Designing a minibinder against FabG

A tyrosine, with a ring to lean on and a hydroxyl for hydrogen bonding, marks the binding site on the bacterial 3-oxoacyl-[acyl-carrier-protein] reductase FabG. It sits on one of the helices flanking a target strand.

Target sequence: MVLDVNLKGVFNLTRHVGPYMQAQGSGSVINISSVVGVFGNIGQANYAATKAGLIGLTKTWAKEFSMKGGNVRVNAIAPGYTMTDILKTVPQEMLDKFAAMTMLGRLGQPHEIASAALFLASDESGYITGQVLQVDGGMRL

Starting binder, 65 residues: SPEKKAPKKIVEELVDLLKEKKVKAPVIVVFQASPEKIYYAIIEADPDDEDDYVYEFFEFDADDQ

This is the structural model for those sequences.
Amino acid sequence: MVLDVNLKGVFNLTRHVGPYMQAQGSGSVINISSVVGVFGNIGQANYAATKAGLIGLTKTWAKEFSMKGGNVRVNAIAPGYTMTDILKTVPQEMLDKFAAMTMLGRLGQPHEIASAALFLASDESGYITGQVLQVDGGMRL
Amino acid sequence: SPEKKAPKKIVEELVDLLKEKKVKAPVIVVFQASPEKIYYAIIEADPDDEDDYVYEFFEFDADDQ
């Protein structure tokens, strides 16, 4: 069941990442979610639940990893359609439809997700934790 | 596997940017590629070169105890 897998995944991910971050005492964690996790989408119930779970985890870890004087920030990026290797195999007509769903009229690129991650990793975002940054060109789901 | 190519690409791009901007480590990036499969990368400063970074890419099944 998707909900059972998502709950086990959150528990197991916390068991792997949590001790490392507690031992470091500082750093930045960036969870890659999706606009589908923020808004939902018809026909994507499992994917939406998975990506929404990362948003909940982001907020929980932000609280937990700042305890006892910890300086670990935890944020999420919610990408829209991004030009990945999988989308490169999609017909141009479909890519044009995806682009039309955005205010900027284009798909994102992996380096644009990486640029947002850089900001969340850097001291320039030192007062930002527990947040979800949509990097989606203003996508209208 | 195709499901980890996009995460690896994002991590590679991020590492290049971290070098350019000399951002403090550690940085962890987490992906959940499917309900069953999670990837994460731990990015740290290279102990032998303060202007470089190393990273390790981990994967595990979401239902692993």

None of these binders has been made or assayed, so structures and outcomes alike are computed. In the starting model, the binder's first strand pairs with the backbone of target Ser28, Ile30 and Ile32. Its helix lies along the target from Pro110 to Leu118, while its second and third strands face the helix bearing target Leu13 and Tyr20. This design is the current lead as we begin.

1. What happens with Y40W in the second strand and A62G in the tail? The pair is predicted to be harmless but no better, and is dropped. The larger ring meets target Leu13 instead of His16, while glycine gives up a backbone hydrogen bond to target Asn12. Gains and losses may cancel.

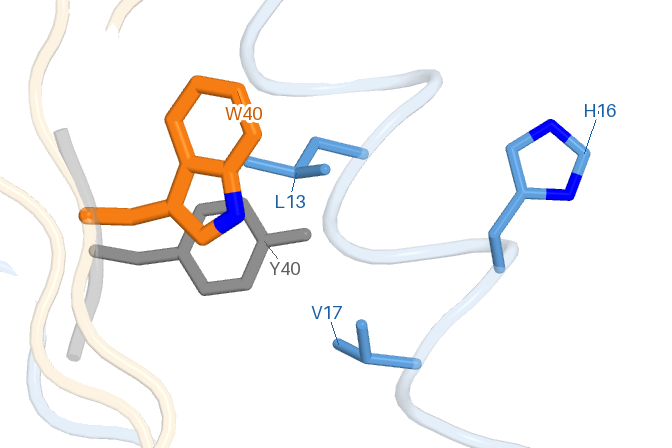
Y40W beside target Leu13, His16 and Val17, with the old side chain gray, the new one orange and target residues blue. Only one of the repeated predictions is pictured each time, with dashes for its possible hydrogen bonds; the text follows the consensus of the predictions, so the two can differ.

2. How does the loop mutation E36V fare with F60S in the third strand? The calculation is indifferent, and the current lead stays. Valine only grazes target Val5 and Asn6. Serine loses the ring's packing against target Asn12 and Leu13, which suggests that this packing is dispensable.

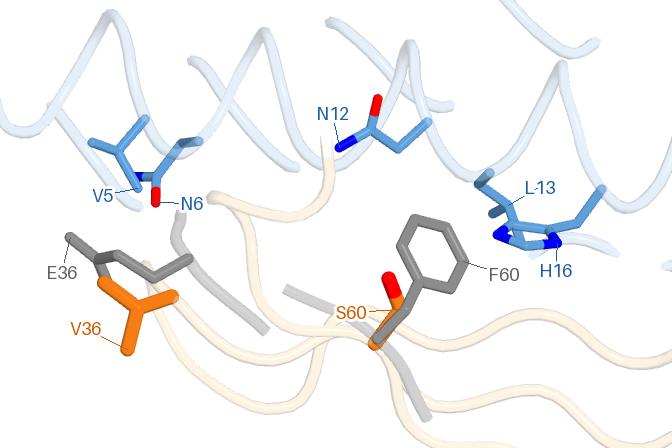
F60S and E36V near target Val5, Asn6, Asn12 and Leu13.

3. What about L14S in the helix, with P26A just before the first strand? This candidate is predicted to be very harmful and is discarded. Binder Leu14 normally rests on target Ala117 and Leu118, and binder Pro26 on target Gln24 and Gly27, with a backbone bond to Ser28. The candidate cannot be placed reliably on the target. Losing a nonpolar anchor, loosening the loop, or both could be responsible.

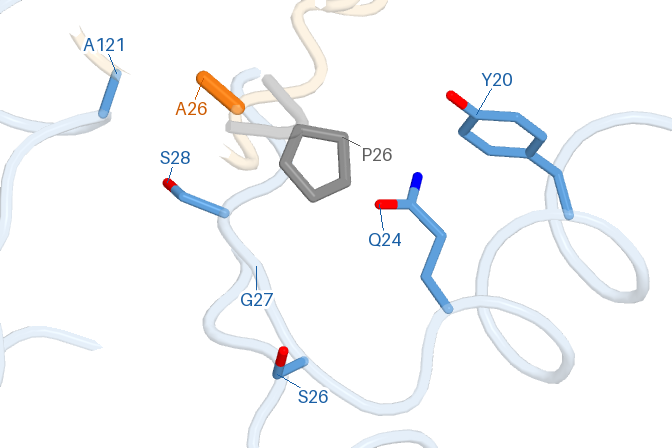
P26A among target Gln24, Ser26, Gly27 and Ser28.

4. Do the loop mutations E36W and Q65Y change anything? Expected affinity stays about level, so neither is kept. Both positions go from glancing contact to packing: tryptophan on target Val5, and tyrosine on target Phe11, Asn12 and Arg15, with a hydrogen bond to His16. Contacts from potentially mobile loops may be worth little.

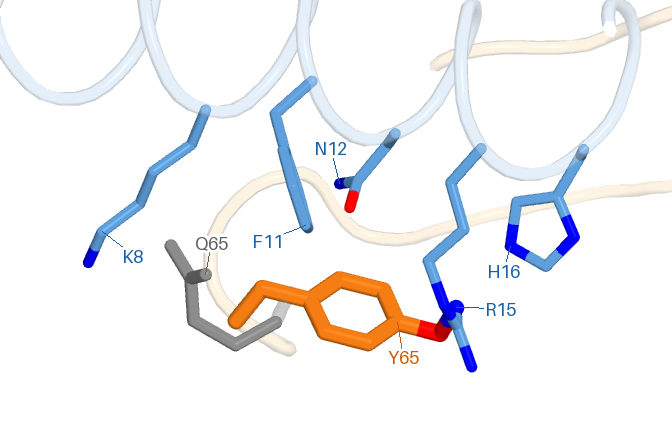
Q65Y beside target Phe11, Asn12, Arg15 and His16.

5. What does D64S do alone in the tail? It is predicted to be harmless, with no gain to carry forward. The backbone hydrogen bond to target Asn12 disappears, so that bond probably contributes little.

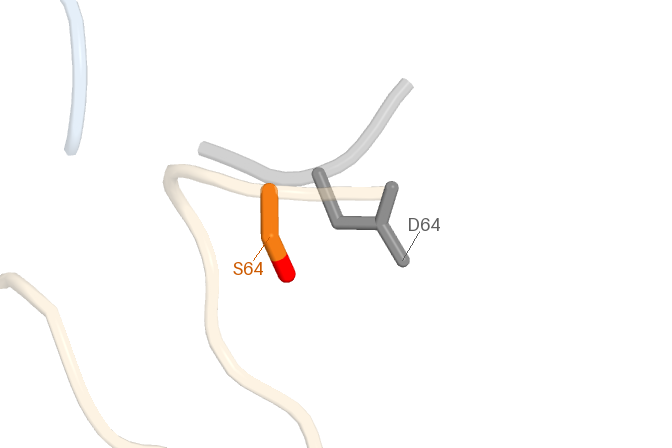
D64S, with the old binder overlaid on the new pose and no target residue near enough to draw.

6. Where do the loop mutations P35L and A62Q take the design? They are neither favored nor disfavored by the calculation, and are left behind. Leucine turns a faint contact with target Thr50 into packing and a backbone hydrogen bond. Glutamine rests on target Val5 but loses the bond to Asn12, perhaps an even trade.

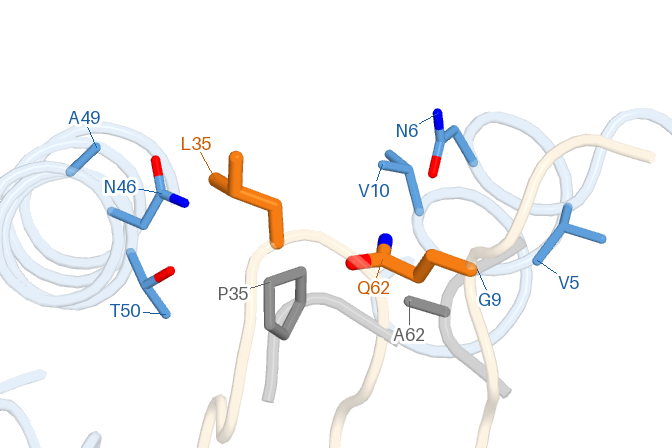
P35L and A62Q near target Val5, Asn46 and Thr50.

7. What follows from E13L in the helix and I42K in the second strand? Together they are predicted to boost binding, and this candidate becomes the current lead. Leucine keeps the glutamate's contact with target His111 and adds Pro110, plausibly suiting those rings better than a charged group does. Lysine lies against target Tyr20, as isoleucine did. Neither mutation can be credited alone.

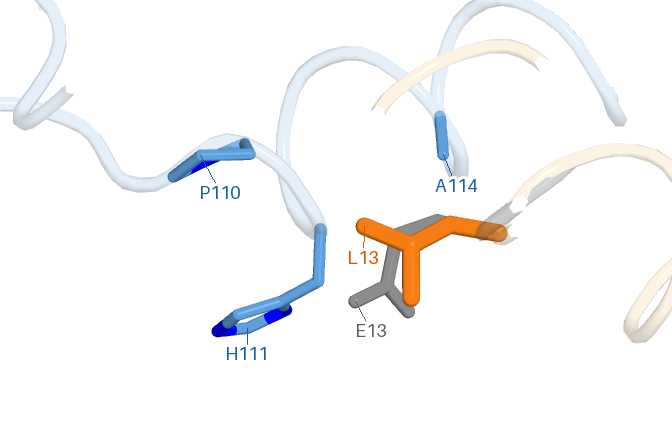
E13L against target Pro110, His111 and Ala114.

8. How does the current lead respond to A6V in the helix and A62F in the tail? Predicted binding hardly moves, and both alanines stay. Valine keeps the contact with target Thr84, while phenylalanine settles on target Val5, Asn6 and Gly9, a patch that alanine only skims. Covering it brings no evident reward.

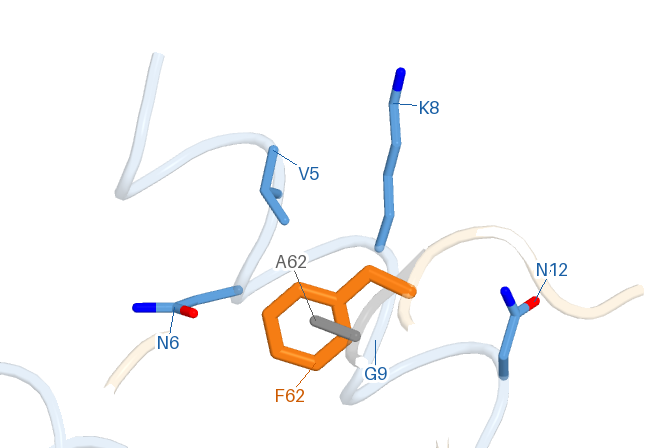
A62F beside target Val5, Asn6 and Gly9.

9. Does E44D in the second strand, paired with D63N in the tail, matter? The pair is predicted to be harmless, but is not adopted. The shorter aspartate still hydrogen-bonds to target Tyr20, though it no longer packs there. Asparagine merely brushes target Val5 and Lys8.

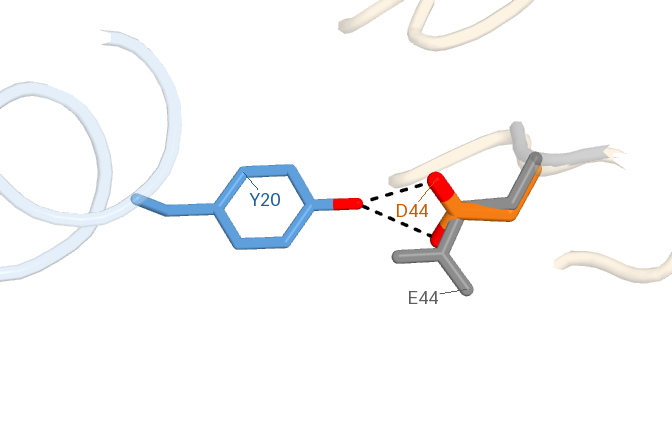
E44D next to target Tyr20.

10. What if the first strand takes I28N and F31L? They are predicted to destabilize the complex severely, and are rejected. Binder Ile28 nestles among target Val17, Tyr20, Met21 and Val29. Asparagine keeps the backbone pairing but loses that packing, whereas leucine still reaches target Ile32. A polar amide in a greasy pocket is the likelier cause, though it is not tested alone.

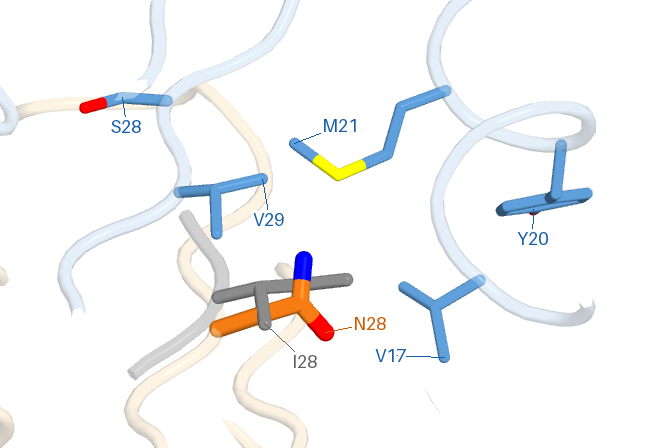
I28N among target Val17, Tyr20, Met21 and Val29.

11. And P2G at the start of the helix, with F31V in the first strand? This candidate is expected to reduce affinity and is set aside. Valine gains a backbone hydrogen bond to target Lys51 but loses the packing on Ile32, and binder Gln32 lets go of target Thr50 and Lys51. Valine may be too short here, although glycine, scarcely touching the target, could also loosen the helix.

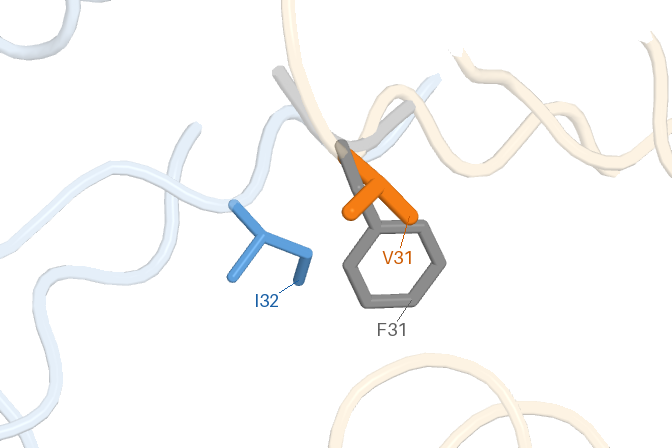
F31V next to target Ile32.

12. What comes of removing charges with K24N in a loop and E44A in the second strand? The calculation shows no preference, so the current lead stands. Binder Lys24 has little target contact to lose at this stage. Alanine forfeits the hydrogen bond and packing with target Tyr20, implying that neither is essential from this position.

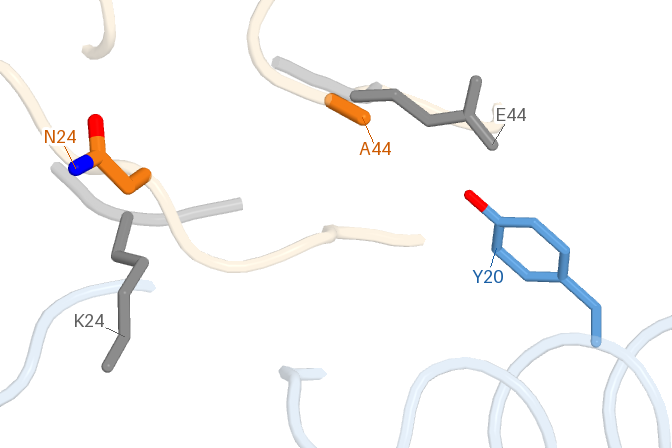
E44A and K24N, shown with target Tyr20.

13. How do two tryptophans fare, P35W in a loop and I38W in the second strand? They are predicted to be harmless, nothing more, and are dropped. The first exchanges target Val5 for Val2 and Asn46. The second keeps target Gly9 and Leu13 and adds Val10, Thr50 and Leu54. The contacts do not explain why this earns nothing.

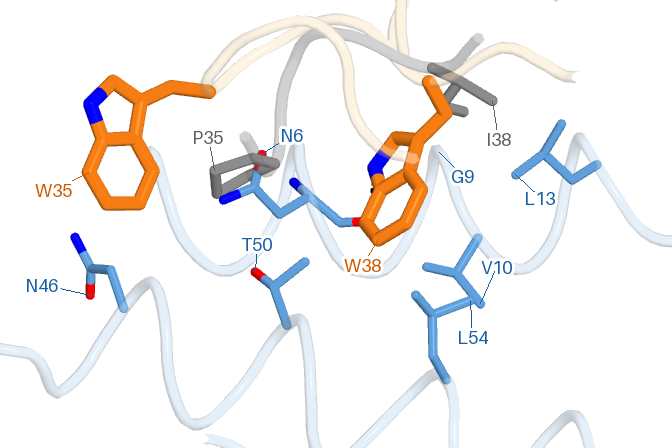
I38W and P35W among target Val10, Leu13, Asn46, Thr50 and Leu54.

14. What does the tail mutation A62V do by itself? Expected affinity is essentially unchanged, and alanine remains. Valine firms up faint contacts with target Val5 and Lys8, but this peripheral packing seems to count for little.

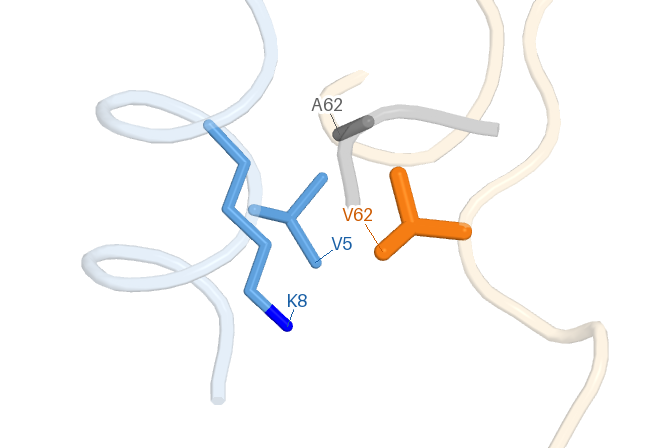
A62V near target Val5 and Lys8, with the old binder overlaid on the new pose.

15. Does F60L in the third strand make a difference? It is predicted to be neutral and is not kept. Leucine touches target Leu13, where the ring lay against Asn12 and His16. As with serine earlier, the position appears not to need an aromatic side chain.

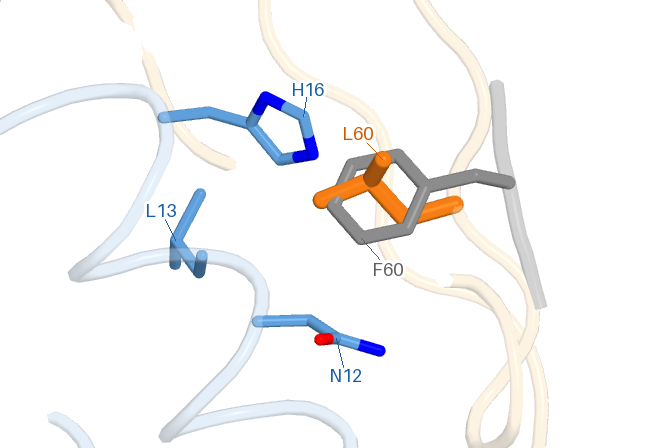
F60L beside target Asn12, Leu13 and His16.

16. What of V30I in the first strand and F60Y in the third? Modelled stability holds steady, as does the current lead. Isoleucine loses target Asn31 but preserves the packing on Leu13 and the backbone bonds to Ile30 and Ile32, probably because it suits a strand much as valine does. Tyrosine shifts to target Gly9.

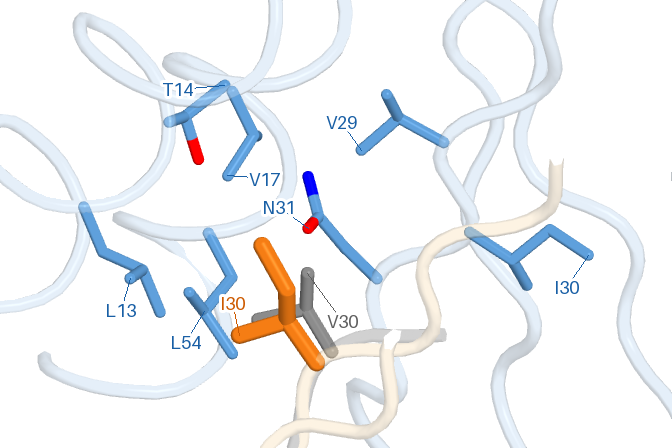
V30I among target Leu13, Ile30 and Asn31.

17. How does A33L, late in the first strand, turn out? It is predicted to be helpful and joins the current lead. Alanine barely reaches target Tyr47, and leucine has no lasting target contact, so the contacts do not explain the gain. Leucine might support the binder's own fold, but that is conjecture.

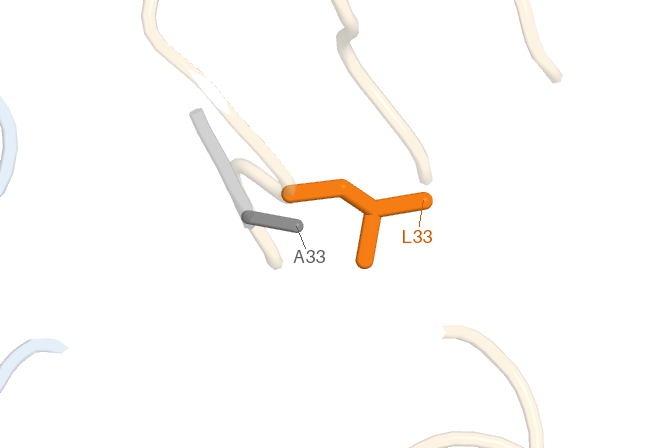
A33L, with no target residue close enough to show.

18. What is the effect of L18K in the helix with I28V in the first strand? The pair is predicted to diminish binding and is rejected. Valine keeps the same neighbors, target Val17, Tyr20, Met21 and Val29, but may fill their pocket less snugly. Lysine brings a charged side chain against target Leu118, which leucine only grazed. Either could account for the loss.

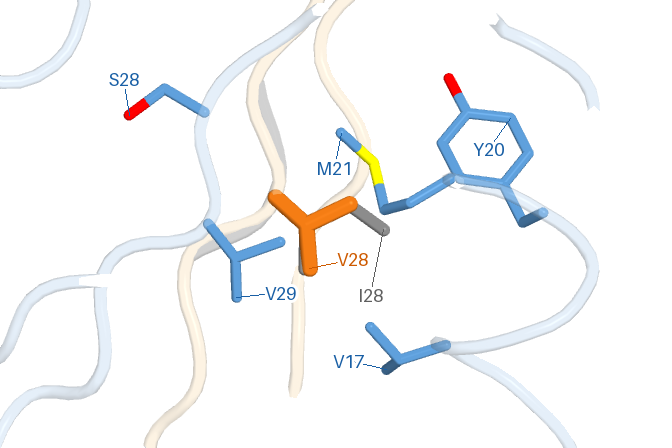
I28V among target Val17, Tyr20, Met21 and Val29.

19. What happens when A62V returns alongside E3Y in the helix? The candidate is predicted to be harmless, without displacing the current lead. Tyrosine finds target Ile86, where glutamate had no stable partner. Valine adds target Lys8 and Gly9 to the existing contacts with Val5 and Asn12. Again, packing at the margins appears to add little.

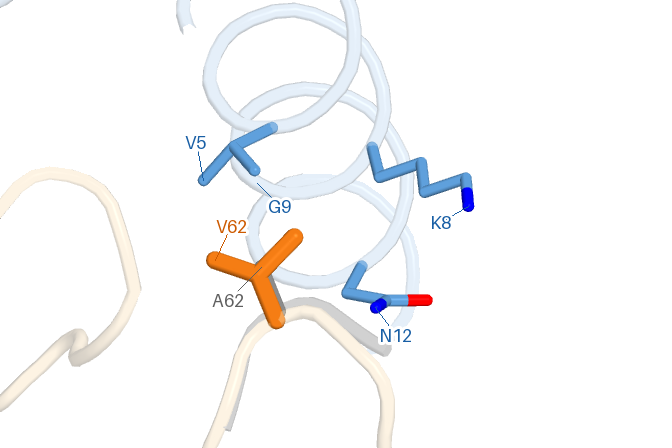
A62V beside target Val5, Lys8, Gly9 and Asn12.

The best design overall is candidate 17, carrying E13L, I42K and A33L. It is predicted to bind better than the start, and its interface is modelled with confidence.

Final sequence: SPEKKAPKKIVELLVDLLKEKKVKAPVIVVFQLSPEKIYYAKIEADPDDEDDYVYEFFEFDADDQ

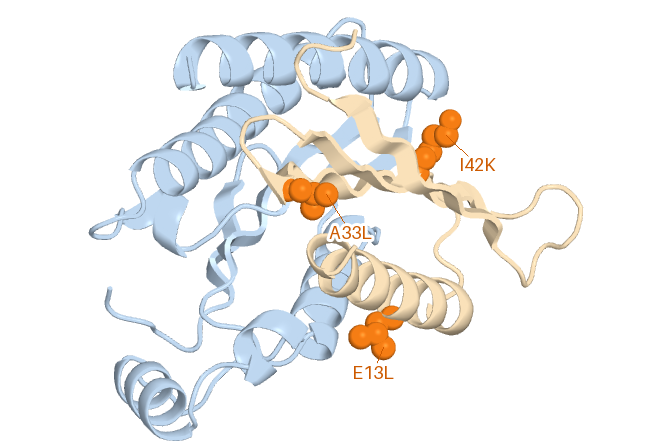
The final complex, with the target pale blue, the binder pale orange and the side chains changed by E13L, I42K and A33L as orange spheres.

The predictions favor a binder that pairs its backbone with target Ser28, Ile30 and Ile32 and surrounds that pairing with nonpolar side chains. Binder position 28 appears to want isoleucine for the pocket beside target Tyr20. Binder position 30 accepts valine or isoleucine, and position 31 is best left as phenylalanine against target Ile32. On the binder's helix, leucines at 13, 14 and 17 cover the target from Pro110 to Leu118. Binder Leu13 is favored jointly with Lys42, and Leu33 in its own right.

The changes to avoid, each seen only in paired mutations, are polar residues at binder positions 14, 18 and 28, smaller ones at 28 and 31, and loss of the prolines at 2 and 26. Binder positions 35, 36, 44 and 60 and the tail tolerate substitution, but extra contacts there bring no predicted gain in affinity.